Minibinder variants against the bacterial phosphocarrier protein NPr

Target, NPr: MTISRTVLIANRRGLHARASAKFVTLATQQPVPVQVAKGGSTVTGTSIMGLMMLGAAKGDTITISAAGDNAESAVDAMCALVEAKFGEE

Starting binder: SSPEDQIEDFKEAGKDLEKIKRDAEKRGDKIDAEKFRRIIKQLRRDQKMFRKQYKEWKKRNGLQ

Modelled complex:
């Protein structure tokens, strides 16, 4: 079963390179692969350039998804990072 | 954010990841150290590509 959640990008600079690197760091540690979507584009959650290419700015929403056992915990962890604004303003 | 800001962000991301890798090495966590070594290697490739094509990529993907 696939778990999907939509989350708001709230940090000032959105999915810039450093925020994307923090996302990839956490995604790499999840027990299942994570995907990220914006508009009509979907990228793997472990690609810094892929995440940057989504063009997610402050005020945009992204959809984070995963499948299989532990998908809910993986999606929750990734959403929490986004909601914490990647530890930046 | 300007393309210059993104170039600086790649540098800062690299510094952050190198610290994470070194910390894993110090605690003897070879699995984490190898994971972050691979991420850093990919970041360096992405950094190179971005420097060459950043304006086109930024415009194409709507980075604002």
């Amino acid at each position: 079963m696939t778990i999907s959640r939509t989350v708001l990008i709230a940090n000032r600079r959105g999915l810039h390179a450093r925020a994307s690197a923090k996302f990839v760091t956490l995604a790499t540690q999840q027990p299942v692969p994570v995907q990220v979507a914006k508009g009509g584009s979907t990228v793997t959650g472990t690609s810094i350039m892929g995440l940057m290419m989504l063009g997610a700015a402050k005020g945009d929403t992204i959809t984070i998804s995963a499948a299989g056992d532990n998908a809910e915990s993986a999606v929750d962890a990734m959403c929490a990072l986004v909601e914490a604004k990647f530890g930046e303003e | 954010s300007s393309p210059e800001d993104q170039i600086e962000d790649f540098k800062e991301a690299g510094k952050d990841l190198e610290k994470i890798k070194r910390d894993a090495e110090k605690r003897g966590d070879k699995i984490d150290a190898e994971k972050f070594r691979r991420i850093i290697k990919q970041l360096r490739r992405d950094q190179k590509m971005f420097r060459k094509q950043y304006k086109e990529w930024k415009k194409r993907n709507g980075l604002q």

All structures and effects on binding given here were computed from a prediction of the interface, and none was measured.

Trial 1. The D16N mutant looked like a step backward in predicted binding from the starting design, which remained the incumbent. Asp16, on the binder's first helix, had formed a salt bridge with the target's Arg18, and with asparagine there the binder could not be placed reliably. Asparagine is about the same size but neutral, so the missing negative charge was the likely cause.

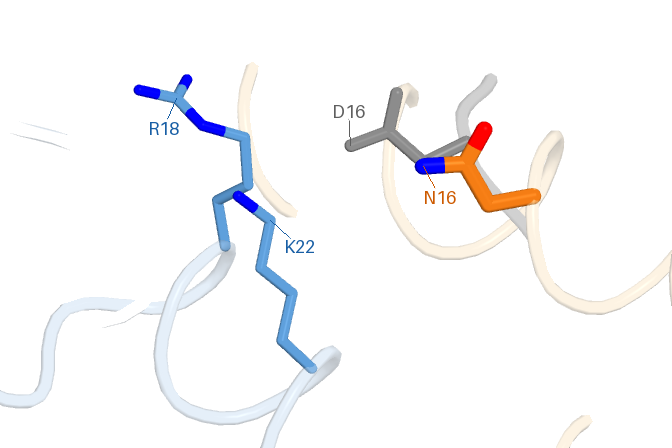
D16N beside target Arg18 and Lys22, with the old side chain in gray, the new one in orange and the target's residues in blue. The close-ups each come from a single predicted structure, whose polar contacts are dashed; some don't hold up in repeat predictions, and the text doesn't count them.

Trial 2. With I39Y, affinity for the target was predicted to fall sharply. Ile39, on the binder's second helix, had rested against target Val24 and Thr28, whereas the tyrosine variant gave no dependable bound structure. A large aromatic ring probably did not fit where a compact aliphatic side chain had met the target helix.

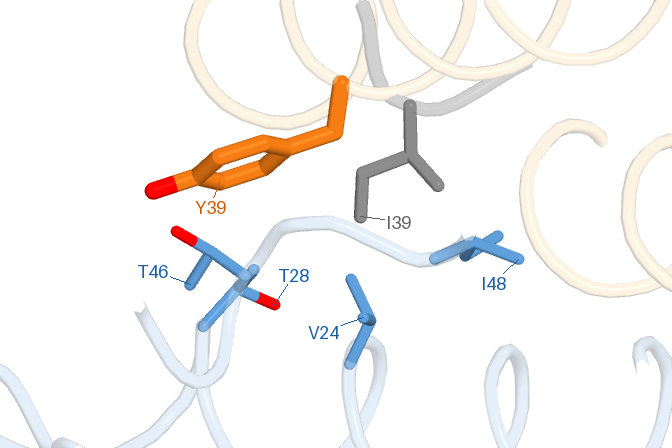
I39Y with target Val24, Thr28, Thr46 and Ile48.

Trial 3. The predicted affinity conferred by D46Y far exceeded that of the incumbent, and the mutation was carried forward. On the binder's second helix, Asp46 had touched only target Met49, while Tyr46 reached Met49, Met52 and Met53. Flexible, nonpolar methionines make good partners for an aromatic ring and poor ones for a carboxylate, which plausibly explained the gain. Elsewhere, binder Asp9 added packing against target Arg13 and hydrogen bonds to the backbone of Ala17 and Arg18, and binder Ser1 lost its hydrogen bond to Arg13.

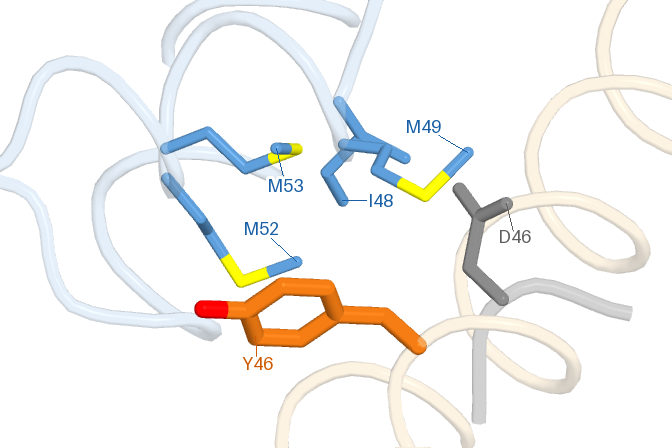
D46Y with target Ile48, Met49, Met52 and Met53.

Trial 4. The D9K mutant looked like a large setback for predicted binding. Asp9, on the binder's first helix, had made a salt bridge to target Arg13 and hydrogen bonds to His16 and the backbone of Ala17 and Arg18. With lysine, no trustworthy complex emerged. Backbone amides at the start of a helix and a nearby arginine both favor an anion, so a positive side chain was probably unsuited to this site.

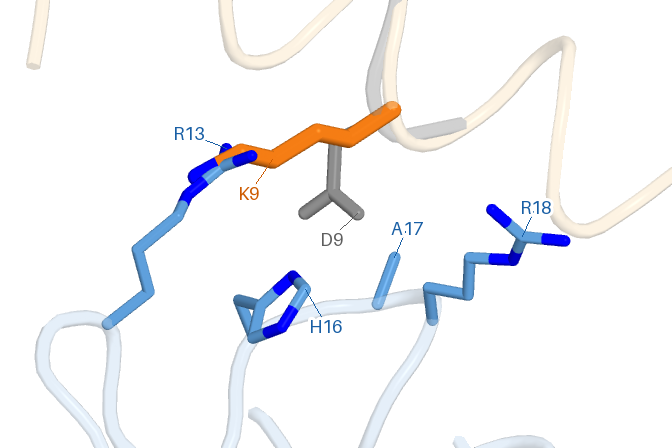
D9K laid onto the earlier design's pose, with target Arg13, His16, Ala17 and Arg18.

Trial 5. With D32L+Q42E, affinity was predicted to increase, and the double mutant became the incumbent. Both positions lay on the binder's second helix. Asp32 had made no lasting contact, and Leu32 only grazed target Thr28. Binder Glu42 kept the glutamine's hydrogen bond to the backbone of target Ile48, added one to Ser47, and lay against Ser47, Ile48 and Met49. A carboxylate should suit the hydroxyl and backbone amides there, but neither mutation was tried alone, so the gain belonged to the pair.

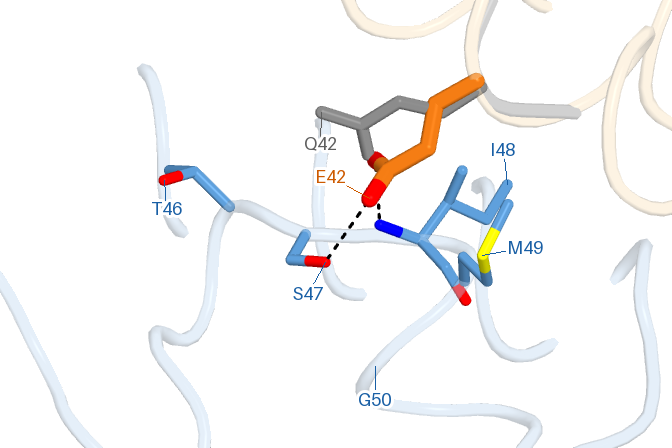
Q42E with target Thr46, Ser47, Ile48, Met49 and Gly50.

Trial 6. The modelled affinity of L17N+I39L trailed far behind that of the incumbent. On the binder's first helix, Leu17 had packed against target Ala21, and Asn17 instead hydrogen-bonded to target Thr25. On the second, Leu39 kept the isoleucine's contact with target Val24 but lost Ile48. Binder Asp9 and Ala13 also gave up contacts around target His16 and Ala17, although new packing appeared at target Arg18, Gln29 and Ile48. A poorer nonpolar fit may have shifted the binder, but the share due to each mutation was unresolved.

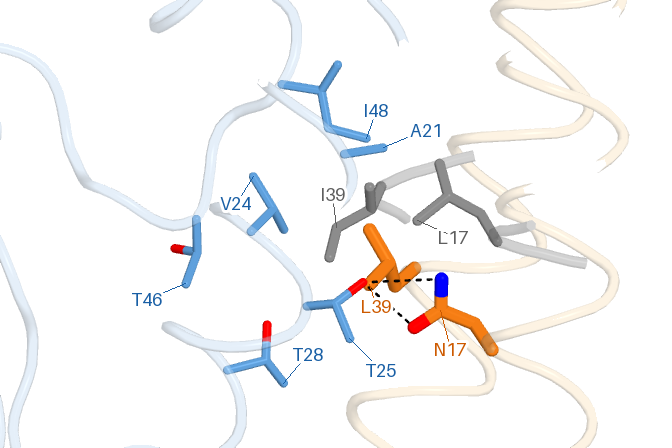
L17N+I39L with target Ala21, Val24, Thr25, Thr28, Thr46 and Ile48.

Trial 7. The L17M mutant looked like a major step backward in the prediction. Binder Met17 kept the leucine's contact with target Ala21 and also reached Ile48, and binder Ile39 picked up target Thr28. Binder Asp9, however, traded packing against target His16 for Arg18 and lost its hydrogen bonds to the backbone of Ala17 and Arg18. The longer side chain may have nudged the first helix out of position, costing more than the added contacts returned.

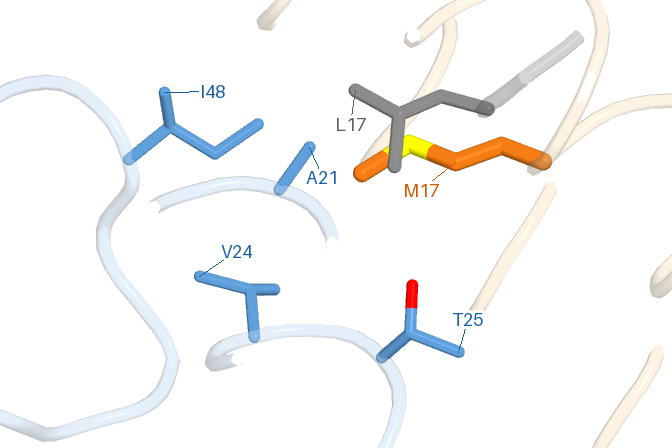
L17M with target Ala21, Val24, Thr25 and Ile48.

Trial 8. With E12L, affinity was expected to stay about the same, and the incumbent was kept. Glu12, on the binder's first helix, had lain against target Arg18, and leucine did likewise. The contact apparently did not depend on a negative charge, in contrast to the one that binder Asp16 made with the same arginine.

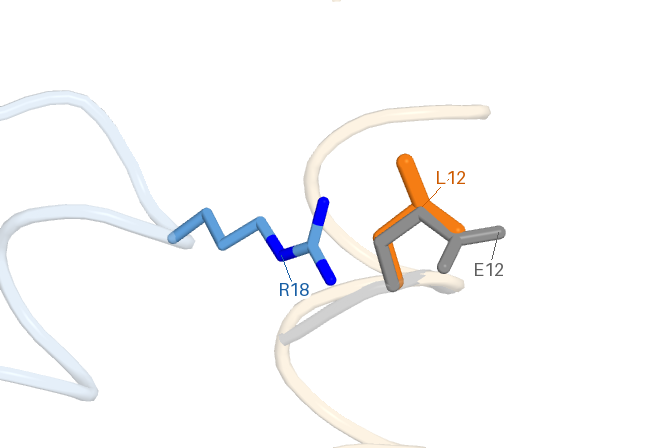
E12L with target Arg18.

Trial 9. The computed affinity conferred by F36T roughly equalled that of the incumbent, which stayed in place. Phe36, on the binder's second helix, had covered target Thr25 and Thr28, while the smaller threonine made no persistent contact. Binder Asp16, Leu32 and Glu42 gained contacts with target Arg18, Gln29 and the Met49 backbone, respectively. Either these made up for the ring, or it had contributed little.

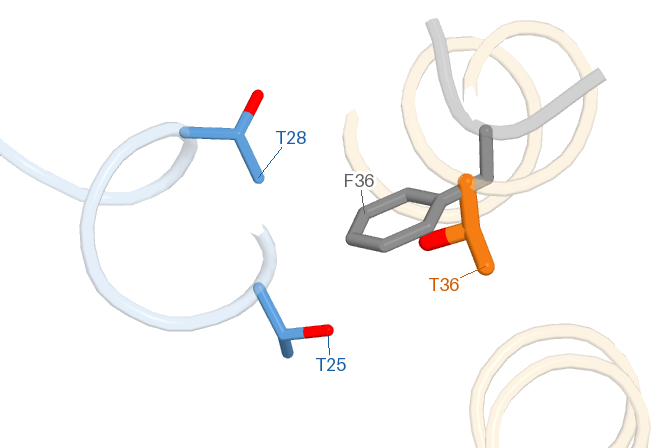
F36T with target Thr25 and Thr28.

Trial 10. The D9K mutant, this time in the background containing D32L+Q42E, again looked like a large step backward in predicted binding. Binder Asp9 had hydrogen-bonded to target His16 and the backbone of Ala17 and Arg18, and the lysine variant could not be positioned with any certainty. This incumbent showed no salt bridge from that aspartate to target Arg13, which suggested that its value went beyond the ion pair.

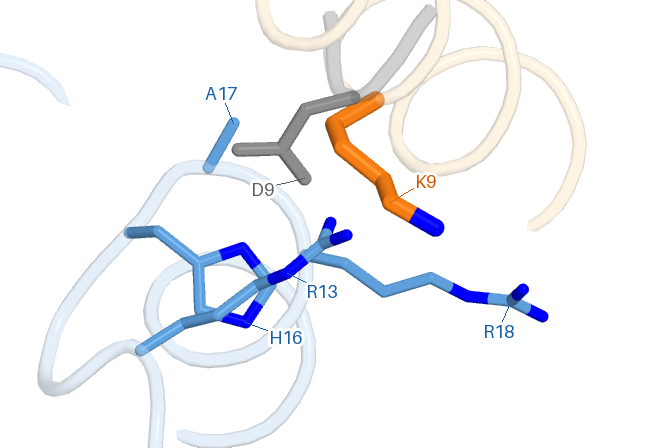
D9K with target Arg13, His16, Ala17 and Arg18.

Trial 11. With R45A, affinity was predicted to hold steady, and the mutation was not kept. Arg45, on the binder's second helix, had only brushed target Met49, as did alanine. Binder Glu42 gained a hydrogen bond to the Met49 backbone but stopped packing against target Ile48, and binder Lys35 lost target Thr28. The long, charged side chain at position 45 seemed dispensable.

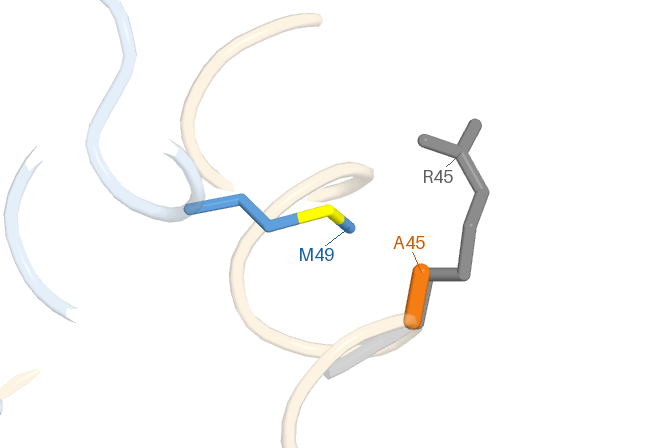
R45A with target Met49.

Trial 12. The predicted affinity of D9S+A13D fell far short of the incumbent's. On the binder's first helix, Asp9 had supplied hydrogen bonds around target His16, and Ala13 had sat against target Ala17 and Arg18. The double mutant had no reliable binding mode. Serine lacks the reach and charge of aspartate, and an aspartate at position 13 may have crowded the target helix, but the two effects could not be separated.

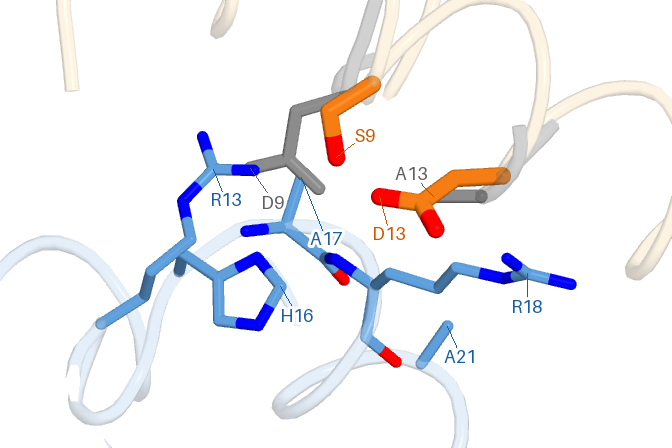
D9S+A13D laid onto the earlier design's pose, with target Arg13, His16, Ala17, Arg18 and Ala21.

Trial 13. The F10Q mutant looked like an improvement in predicted binding and became the incumbent. Phe10, on the binder's first helix, had touched target Ala17 and Met52, and glutamine retained only Ala17. Binder Glu42 gained a hydrogen bond to the backbone of target Met49, while it and binder Leu43 stopped packing against target Ile48. The contacts did not clearly explain the gain, since the same hydrogen bond had appeared with F36T and R45A without a net benefit.

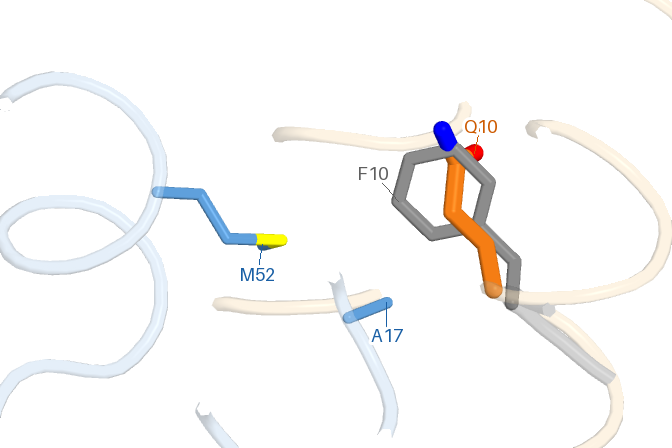
F10Q with target Ala17 and Met52.

Trial 14. With E42W, affinity was predicted to decrease. Binder Glu42 had hydrogen-bonded to target Ser47 and the backbone of Ile48 and Met49, whereas tryptophan merely leaned on Met49. Binder Leu43 regained its contact with target Ile48. An indole cannot accept hydrogen bonds as a carboxylate does, and nonpolar contact apparently did not replace them.

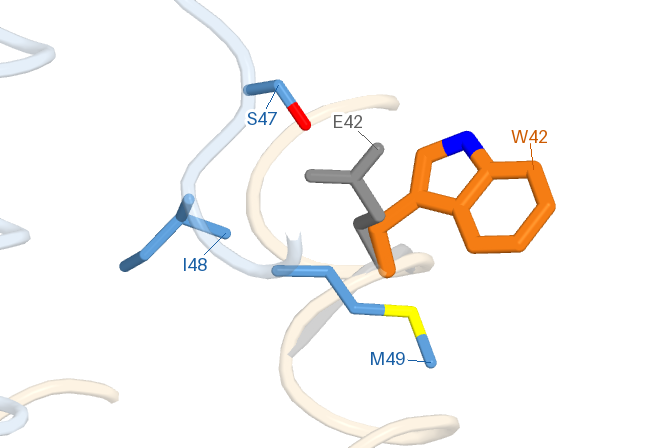
E42W with target Ser47, Ile48 and Met49.

Trial 15. The modelled affinity conferred by Q10V+E42Y trailed that of the incumbent. Binder Val10 touched target Ala17 as glutamine had, while binder Tyr42 lost the glutamate's hydrogen bonds and scarcely reached target Met49. Binder Leu43 regained target Ile48, and binder Ala13 lost target Arg18. The result resembled E42W and was consistent with a cost for an aromatic ring at position 42, though a contribution from Q10V could not be excluded.

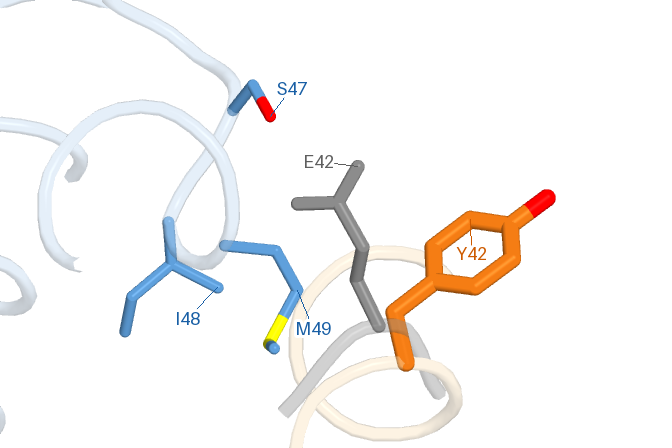
E42Y with target Ser47, Ile48 and Met49.

Trial 16. The I20N mutant looked like a wash in the prediction and was not carried forward. Ile20, on the binder's first helix, had packed against target Thr25, and asparagine hydrogen-bonded to it instead. Threonine offers both a methyl and a hydroxyl group, which may be why either partner served. Elsewhere the binder gained packing at target Gln29 and Ile48, and its Glu42 lost the hydrogen bond to the target's Met49 backbone.

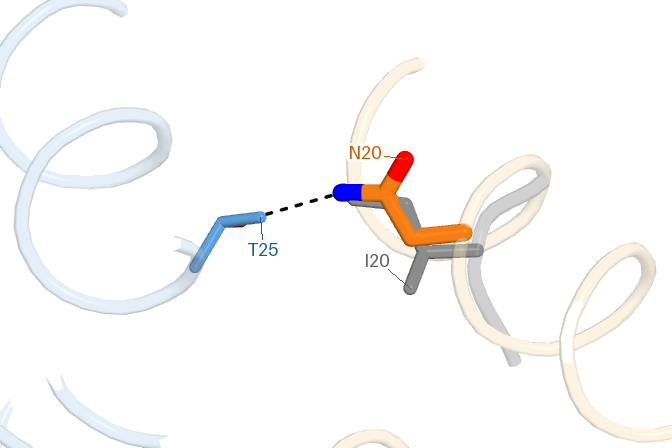
I20N with target Thr25.

Trial 17. With R45V, affinity was expected to stay put, so the incumbent was unchanged. Binder Arg45 lay against target Met49 in this background, and valine preserved the contact. Together with R45A, this suggested that the position needed neither length nor positive charge.

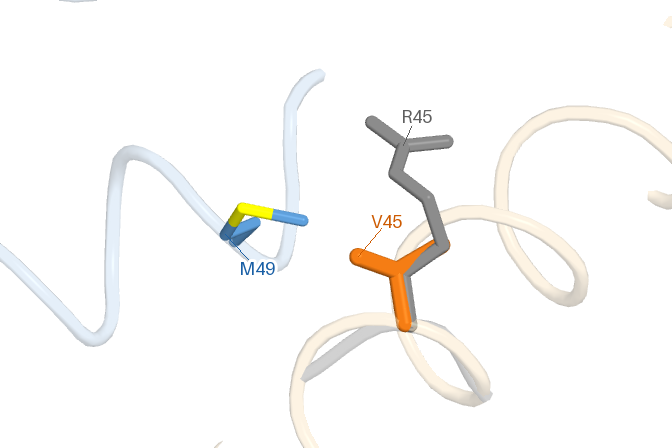
R45V with target Met49.

Trial 18. The predicted affinity of E12P+R45M lay far below that of the incumbent. Binder Pro12 still touched target Arg18, binder Met45 still touched target Met49, and the only contact lost was the packing of binder Asp9 against target Ala17. The contacts therefore explained little. Both positions had tolerated other residues, and proline's tendency to distort a helix offered a plausible cause, but neither mutation was tested alone.

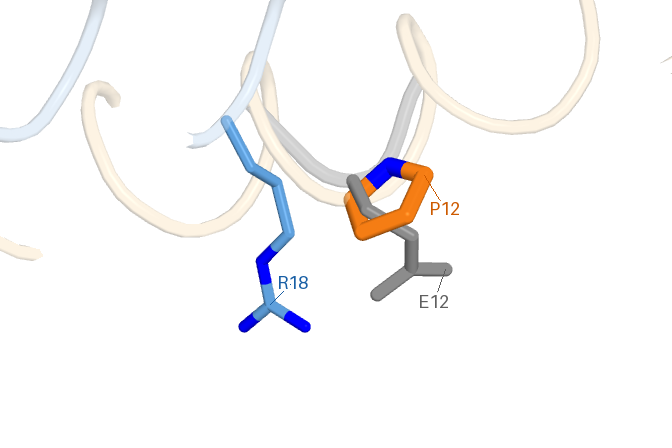
E12P with target Arg18.

The best design overall was the incumbent from trial 13, which carried F10Q+D32L+Q42E+D46Y. Its interface was modelled with confidence, and its predicted binding was far better than that of the starting design.

Final binder: SSPEDQIEDQKEAGKDLEKIKRDAEKRGDKILAEKFRRIIKELRRYQKMFRKQYKEWKKRNGLQ

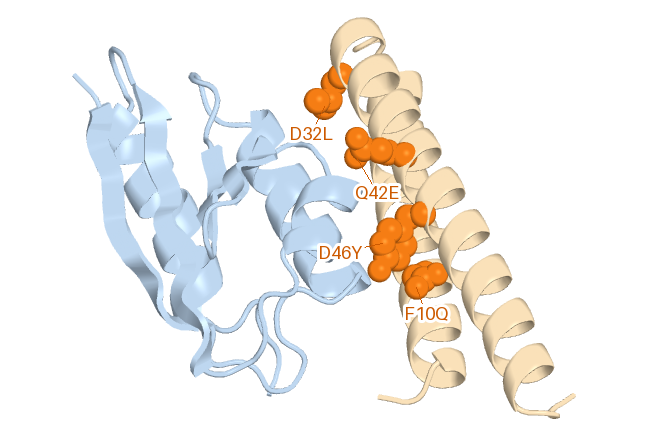
The whole final complex, with the target in pale blue, the binder in pale orange and the side chains that differ from the start as orange spheres.

Taken together, the predictions favored a binder that placed carboxylates at the starts of two NPr helices. Binder Asp9 engaged target Arg13, His16 and the backbone of Ala17 and Arg18, supported by the salt bridge from binder Asp16 to Arg18. Binder Glu42 engaged target Ser47 and the backbone of Ile48 and Met49. Next to that site, the predictions strongly preferred tyrosine over aspartate at binder position 46, against target Met49, Met52 and Met53. They also favored keeping the binder's aliphatic Leu17 against target Ala21 and its Ile39 against target Val24 and Ile48. Glutamine was preferred over phenylalanine at binder position 10 for unclear reasons, while the separate roles of binder Ala13 and Leu32 remained untested.

The changes to avoid in the binder, as predicted, were a positive charge at position 9, loss of the charge at 16, methionine at 17, and an aromatic ring at 39 or 42. The pairs L17N+I39L, D9S+A13D and E12P+R45M were also strongly disfavored. There was more freedom at binder positions 12, 20, 36 and 45, where E12L, I20N, F36T, R45A and R45V each left predicted binding about the same.